User: The target is a DUF192 domain-containing protein.

Target sequence: MAATDLKLVHVDSGKVLAATLESPRTFIGAGIGLMFRRSLPTGHGMLIDHCNGIHMLFMNFPIDAVFLDRLDRVKKVYRRLPPWYGAVWLVWGAAKVVELPAGSTEGIDLKPGEQLEFASAR

Starting binder: SPEEAFIKFLERAEKKNDKKLAKPLKRFLKWLFDNMDFEEKDAKKAKKIIKEGDDVSEIAKEYKKLVEKYLKKELAQ

Modelled complex:
């Protein structure tokens, strides 16, 4: 897996949800996601394509999960999913998920349909 | 990287032999089996672990071998 040159921005507010996105390079890596890691630094996120559900098995920390459709509009936000016991079964219409440190979505109004942007972080 | 983290985790799981890890490891192996093209020998091994595996050290050891092999294949492309 490698860091991308992308950040994640909430279009209407201009607020940055993740200043640095990581994305798996391999199919195996995408299946692992953030499993087995000790932490995810503040301002970081993981983008996982082709994903409409997650479970928190082998996770060591809680996360915020933002599910997006193919046009990068919010389908659903799960805040502070706990390690091991958190689960998201199926999010209808989701094409990808961004996993963020728990608390990253606080104070941002991420209603279904809100547009996000994966912008160059330079 | 997620791949490196998983390999390190499997190495620790092999040494610790924590029985609570058997089911989660088999569940993730089934996901890999259902979504990847394994060679015949490897597919038979994975099926046996998923169906019959209960020794976490052995599960982790064989799981690591499979992951390392197929990860090398993915990175070679």
């Amino acid at each position: 897996m490698a860091a991308t040159d992308l950040k994640l921005v909430h279009v209407d507010s201009g607020k940055v949800l993740a200043a640095t996105l990581e994305s798996p390079r391999t199919f195996i890596g995408a299946g692992i996601g953030l499993m087995f890691r000790r932490s995810l630094p503040t301002g970081h996120g993981m983008l996982i394509d082709h994903c409409n559900g997650i479970h928190m098995l082998f996770m060591n920390f809680p996360i915020d999960a933002v599910f997006l459709d193919r046009l990068d509009r919010v389908k659903k936000v799960y805040r502070r999913l706990p390690p091991w016991y958190g689960a998201v079964w199926l999010v209808w219409g989701a094409a990808k998920v961004v996993e963020l440190p728990a608390g990253s979505t606080e104070g941002i109004d991420l209603k279904p349909g809100e547009q996000l942007e994966f912008a160059s972080a330079r | 990287s997620p791949e490196e983290a998983f390999i390190k985790f499997l190495e620790r799981a092999e040494k610790k032999n924590d029985k609570k890890l058997a089911k989660p490891l088999k569940r993730f192996l089934k996901w890999l089996f259902d979504n990847m093209d394994f060679e015949e020998k490897d597919a038979k091994k994975a099926k046996k672990i998923i169906k019959e595996g209960d020794d976490v050290s052995e599960i982790a050891k064989e799981y690591k071998k499979l992951v390392e092999k197929y990860l090398k294949k993915e990175l070679a492309q």

All structures and effects on binding here are model predictions, not measurements.

The first design changes the binder's Met36 to Glu and Leu75 to Met. Met36, in a loop, touches target Phe27 and Ile28; Leu75, in helix 4, touches target Thr26. What happens?

Reply: It ranks lower than the start, which remains the incumbent. No reliable pose emerges. A charge beside two hydrophobic side chains may be costly, though the mutations cannot be separated.

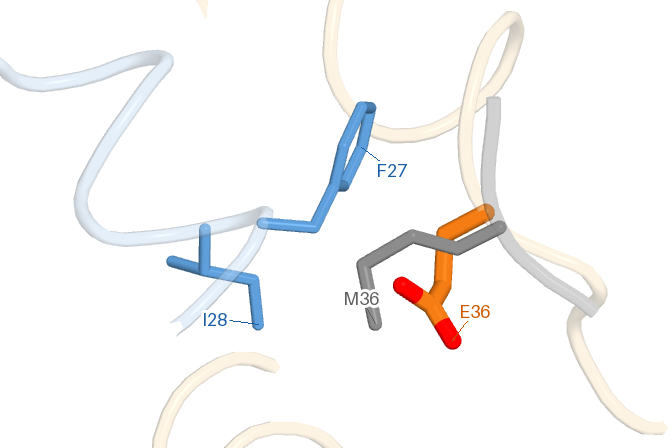
Met36 to Glu near target Phe27 and Ile28, with the old side chain gray, the new orange and the target blue. Throughout, dashed lines are the polar contacts of just the one model drawn; some don't hold up in repeat predictions, and the text doesn't count them.

User: Next come Glu3 to Asn, Arg27 to Phe, Phe28 to Leu and Glu74 to Gln. Glu3 hydrogen-bonds to target Met1 and Thr26, and Glu74 to the target's Phe27 and Ile28 backbone. In helix 2, Arg27 meets target Leu57, and Phe28 meets target Gly31, Ile32 and Met35.

Reply: The predicted effect is negative, and the placement is uncertain. Neutralizing both glutamates could weaken their hydrogen bonds, while leucine may underfill the phenylalanine's site.

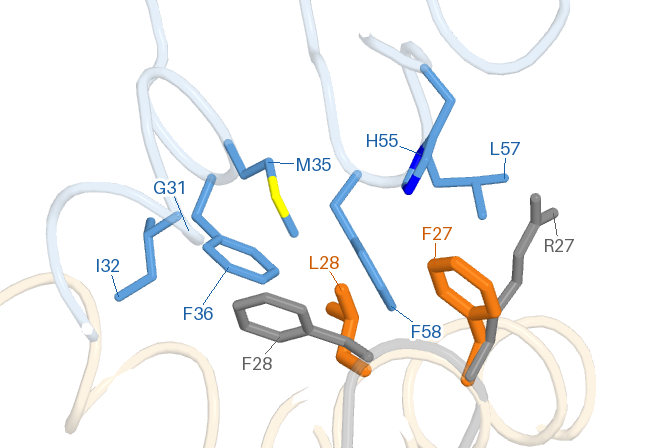
Phe28 to Leu and Arg27 to Phe, overlaid on the earlier pose, near target Ile32, Met35 and Leu57.

User: What about Glu3 to Ile, Leu25 to Asn and Leu75 to Ile? Glu3 bonds to target Met1 and Thr26; the leucines touch target Phe58 and Thr26, respectively.

Reply: The calculation disfavors it and gives no dependable pose. Isoleucine cannot replace glutamate's hydrogen bonds, and polar asparagine probably suits an aromatic neighbor poorly.

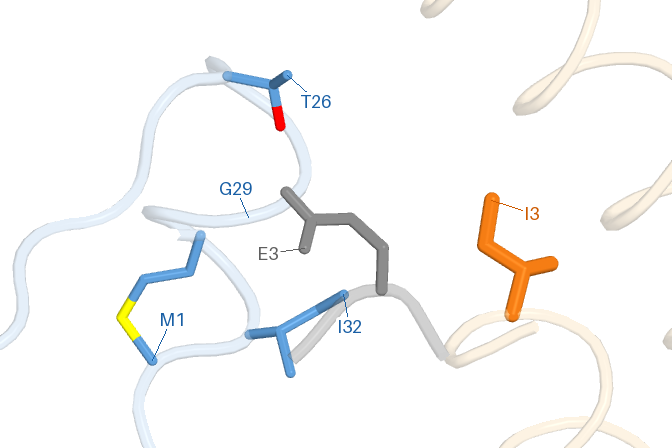
Glu3 to Ile, overlaid on the earlier pose, near target Met1 and Thr26.

User: And Leu21 to Ala with Phe28 to Asp? Leu21 grazes target Phe58, while Phe28 rests on target Gly31, Ile32 and Met35.

Reply: A predicted loss, with the binding mode unresolved. Putting a short, charged side chain against that nonpolar surface is the likelier cause.

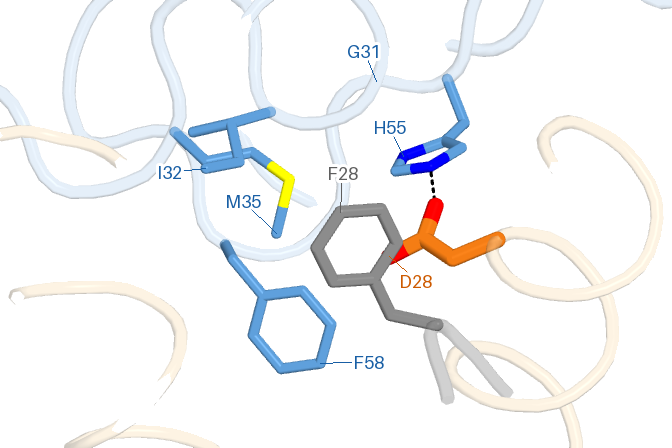
Phe28 to Asp near target Gly31, Ile32 and Met35.

User: Suppose Phe28 to Asp comes with Ala5 to Ser, Leu21 to Phe and Leu75 to Phe. Ala5 only brushes target Met35, Phe36 and Arg37; the leucines lie by target Phe58 and Thr26.

Reply: This ranks lower, without a trustworthy pose. Aromatic rings added elsewhere apparently do not compensate for aspartate at binder position 28.

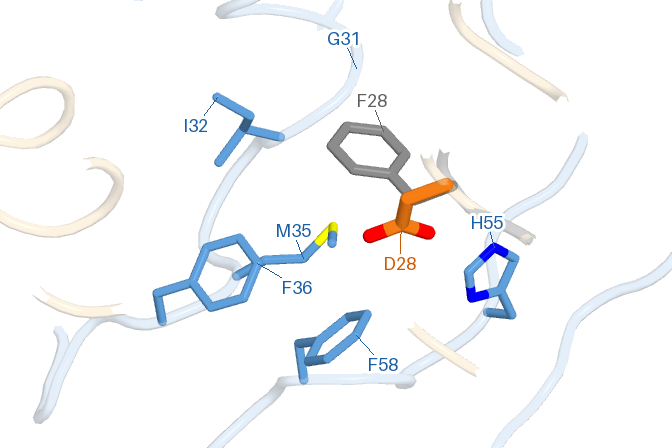
Phe28 to Asp, overlaid on the earlier pose, near target Ile32, Met35 and Phe36.

User: How about Glu3 to Lys and Leu21 to Gln? Glu3 bonds to target Met1 and Thr26, and Leu21 skims target Phe58.

Reply: The modelled interaction gets weaker, and its geometry is unclear. Lysine's side chain cannot accept hydrogen bonds as glutamate's does, which may explain it.

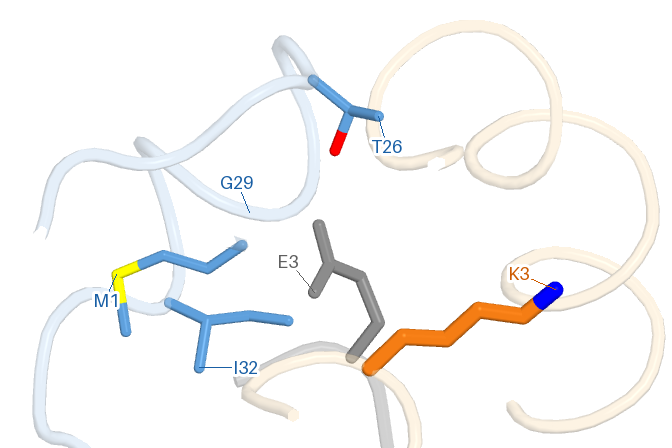
Glu3 to Lys, overlaid on the earlier pose, near target Met1 and Thr26.

User: Now Phe9 to Leu and Arg27 to Tyr. Phe9, in helix 1, sits against target Phe36 and Phe58; Arg27 touches target Leu57.

Reply: The predicted effect is negative, with no convincing pose. Leucine may fit between the target's rings less well, or tyrosine may be too bulky.

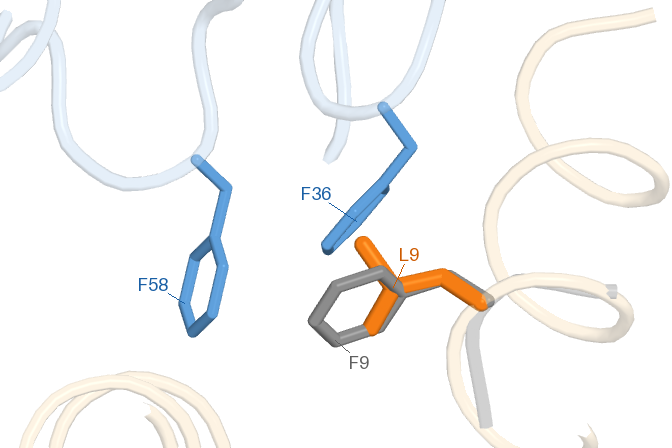
Phe9 to Leu near target Phe36 and Phe58.

User: Take Arg27 to Leu, Asn35 to Arg and Tyr63 to Phe. Arg27 touches target Leu57, Asn35 touches target Phe27, and Tyr63 has no lasting target contact.

Reply: This ranks far higher and becomes the incumbent. Leu27 and Arg35 keep those partners, Phe63 stays off the interface, and the binder's Phe28 and Trp31 now reach target His55. Leucine against leucine is a plausible hydrophobic match, but no mutation is isolated.

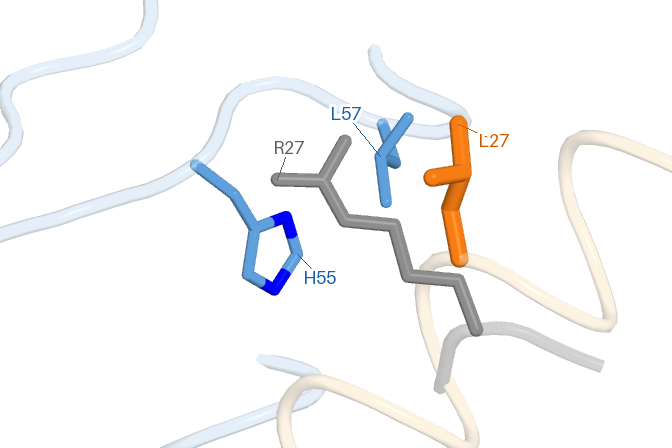
Arg27 to Leu near target His55 and Leu57.

User: What of Met36 to Gly and Tyr70 to Met? Met36 lies on target Phe27 and Ile28; Tyr70, in helix 4, just grazes target Ile28.

Reply: A predicted gain, so both carry forward. Gly36 scarcely reaches target Phe27, but Met70 covers it and Ile28, and binder Leu32 also meets Phe27. Arg35 gains a hydrogen bond to the target's Trp89 backbone, while Glu74 loses its bond to target Ile28. Glycine may make room for this repacking without introducing the charge that glutamate did.

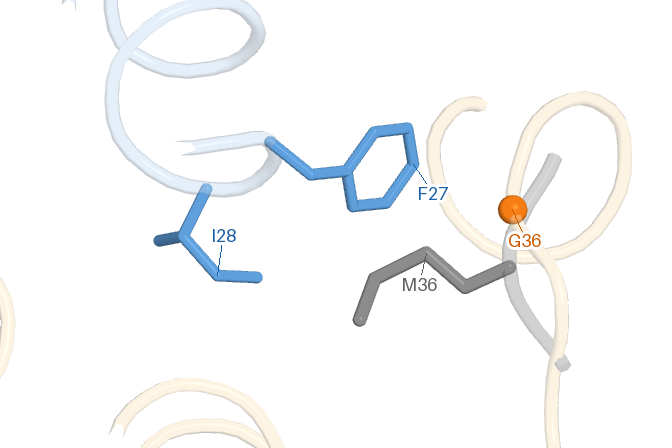
Met36 to Gly near target Phe27 and Ile28.

User: Then Glu3 to Asp and Phe28 to Tyr? Glu3 now bonds to target Thr26 and touches Gly29; Phe28 contacts target Gly31, Ile32, Met35 and His55.

Reply: The calculation strongly disfavors the pair and cannot place the binder reliably. Both mutations are conservative, yet aspartate may fall short of its partner, and tyrosine's hydroxyl may not fit a snug site.

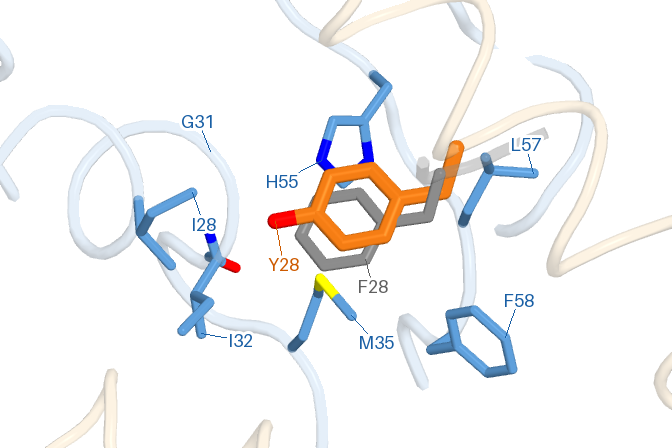
Phe28 to Tyr near target Gly31, Ile32, Met35 and His55.

User: Consider Asn17 to Gly, in a loop, and Asp34 to Leu, in helix 2. Neither old residue touches the target consistently.

Reply: The modelled interaction gets stronger, making this the incumbent. Gly17 remains uninvolved, but Leu34 settles against target Trp89, and Arg35 adds a hydrogen bond to target Asn52. Covering the indole ring with a nonpolar side chain probably helps.

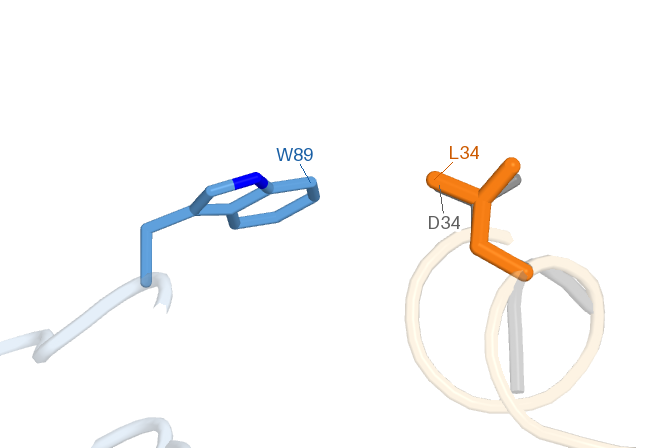
Asp34 to Leu near target Trp89.

User: Next are Phe28 to Val, Leu32 to Phe, Arg35 to Val and Leu71 to Met. Phe28 occupies its site by target Ile32, and Arg35 bonds to target Asn52 and Trp89. Leu32 touches target Phe27; Leu71 touches target Thr26 and Ile28.

Reply: A large predicted loss, with no credible pose. Valine offers neither phenylalanine's broad surface nor arginine's hydrogen bonds, so either replacement could be responsible.

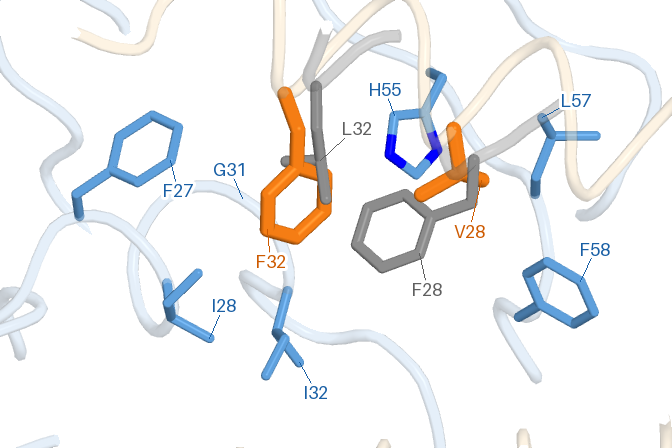
Phe28 to Val and Leu32 to Phe near target Phe27, Ile32 and His55.

User: And Arg35 to Phe with Glu74 to Asp? Arg35 bonds to target Asn52 and Trp89 and touches Gly53. Glu74 contacts target Thr26 and Phe27, bonding to the latter's backbone.

Reply: It ranks far lower. Asp74 preserves those contacts, while Phe35 lies against target Phe27 instead of arginine's partners, and binder Leu32 picks up target Ile28. The missing arginine hydrogen bonds are the likelier explanation.

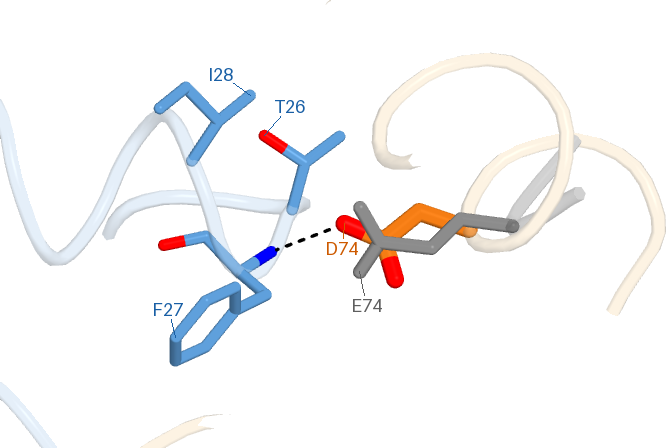
Glu74 to Asp near target Thr26, Phe27 and Ile28.

User: What if Arg35 to Phe joins Phe6 to Leu, Leu34 to Phe and Leu71 to Asn? Besides Arg35's bonds, this involves Phe6 on target Ile32, Met35 and Phe36, Leu34 on target Trp89, and Leu71 on target Thr26 and Ile28.

Reply: The predicted effect is strongly negative, and the pose is uncertain. Several hydrophobic contacts are altered as the arginine goes, so the blame may be shared.

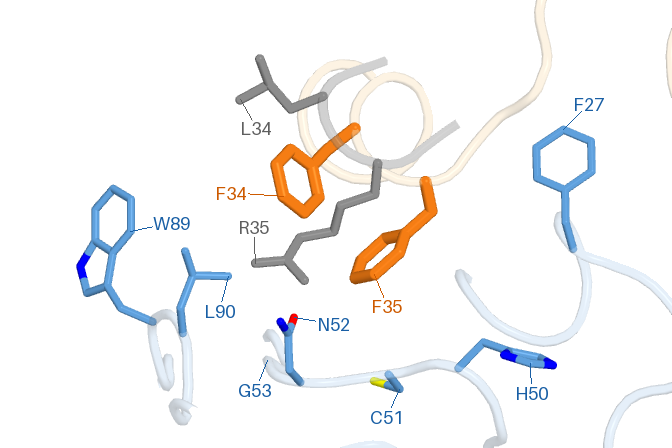
Arg35 to Phe and Leu34 to Phe near target Asn52, Gly53 and Trp89.

User: How about Arg35 to Val, Lys48 to Glu and Val67 to Gly? Arg35 bonds to target Asn52 and Trp89, Lys48 has no persistent target contact, and Val67 touches target Ile28.

Reply: The modelled interaction gets much weaker, with no settled placement. Beyond the absent arginine, glycine removes a packing side chain and could loosen helix 4.

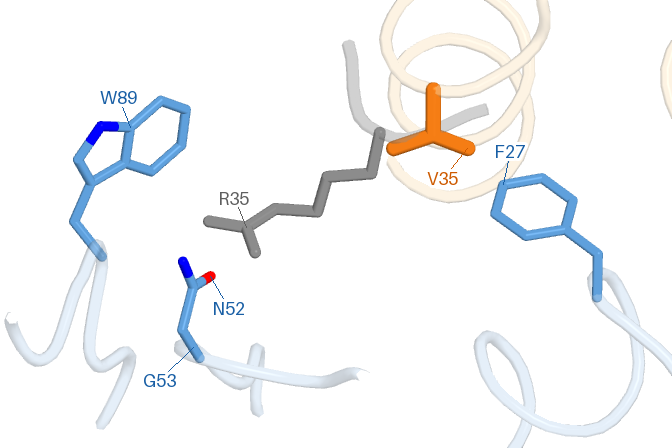
Arg35 to Val, overlaid on the earlier pose, near target Asn52 and Trp89.

User: Now Glu3 to Pro, Pro24 to Ala, Trp31 to Gln and Leu32 to Ile. Glu3 bonds to target Thr26, Pro24 touches target Phe58 and Trp84, and Leu32 meets target Phe27. Trp31 spans target Gly53, Ile54, His55 and Trp89.

Reply: It ranks far lower and yields no reliable pose. Losing tryptophan's wide ring or glutamate's hydrogen bond could each account for that.

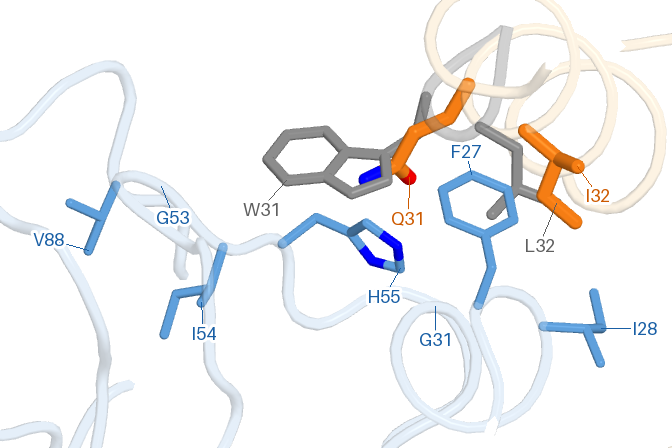
Trp31 to Gln and Leu32 to Ile near target Phe27, Ile54 and His55.

User: What about Lys41 to Glu in helix 3, with Lys65 to Glu, Leu66 to Ile and Glu68 to Lys in helix 4? None steadily contacts the target.

Reply: The calculation favors it, and it becomes the incumbent. The new residues also stay off the interface, and Glu74 loses its packing against target Phe27 while keeping the backbone bond. The contacts do not explain the gain.

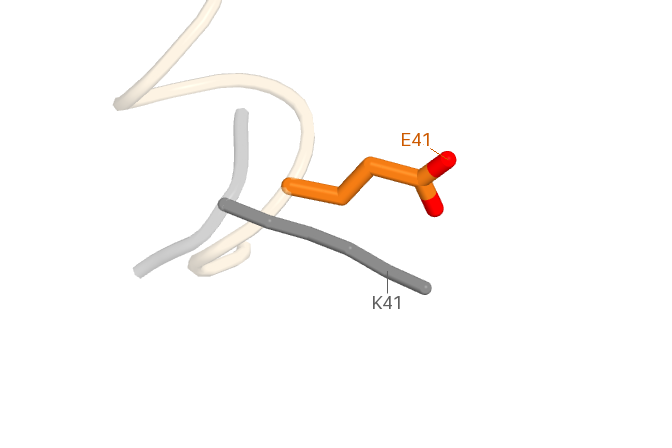
Lys41 to Glu, with no target residue near enough to draw.

User: Which design is best overall, and what does this target want?

Reply: That last design, which ranks far above the start and has a confidently predicted interface: SPEEAFIKFLERAEKKGDKKLAKPLKLFLKWLFLRGDFEEEDAKKAKKIIKEGDDVSEIAKEFKEIVKKMLKKELAQ

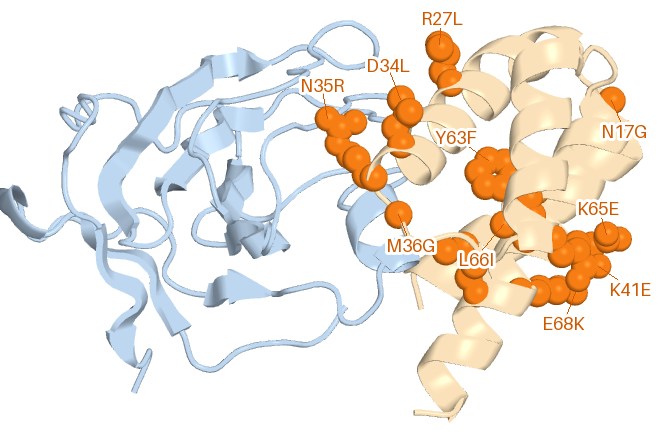
The final complex, with the target pale blue, the binder pale orange and side chains that differ from the start as orange spheres.

The predictions favor a broad hydrophobic face, though mutations always came in groups, so individual preferences are inferred. The binder's Phe6, Phe9 and Phe28 supply rings for the target's Ile32, Met35, Phe36 and Phe58, with Pro24 and Leu25 also on Phe58. Binder Trp31 covers target Gly53 to His55, while Leu27 and Leu34 meet target Leu57 and Trp89. Nonpolar Leu32, Val67, Met70 and Leu71 on the binder surround target Phe27 and Ile28, with glycine tolerated at binder position 36.

Polar side chains are favored as anchors: binder Glu3 to target Thr26, Glu74 to the target's Phe27 backbone, and Arg35 to its Trp89 backbone. The predictions argue against replacing the binder's Glu3, Phe28 or Arg35, shrinking its other aromatic contacts, or putting charges against the hydrophobic patches.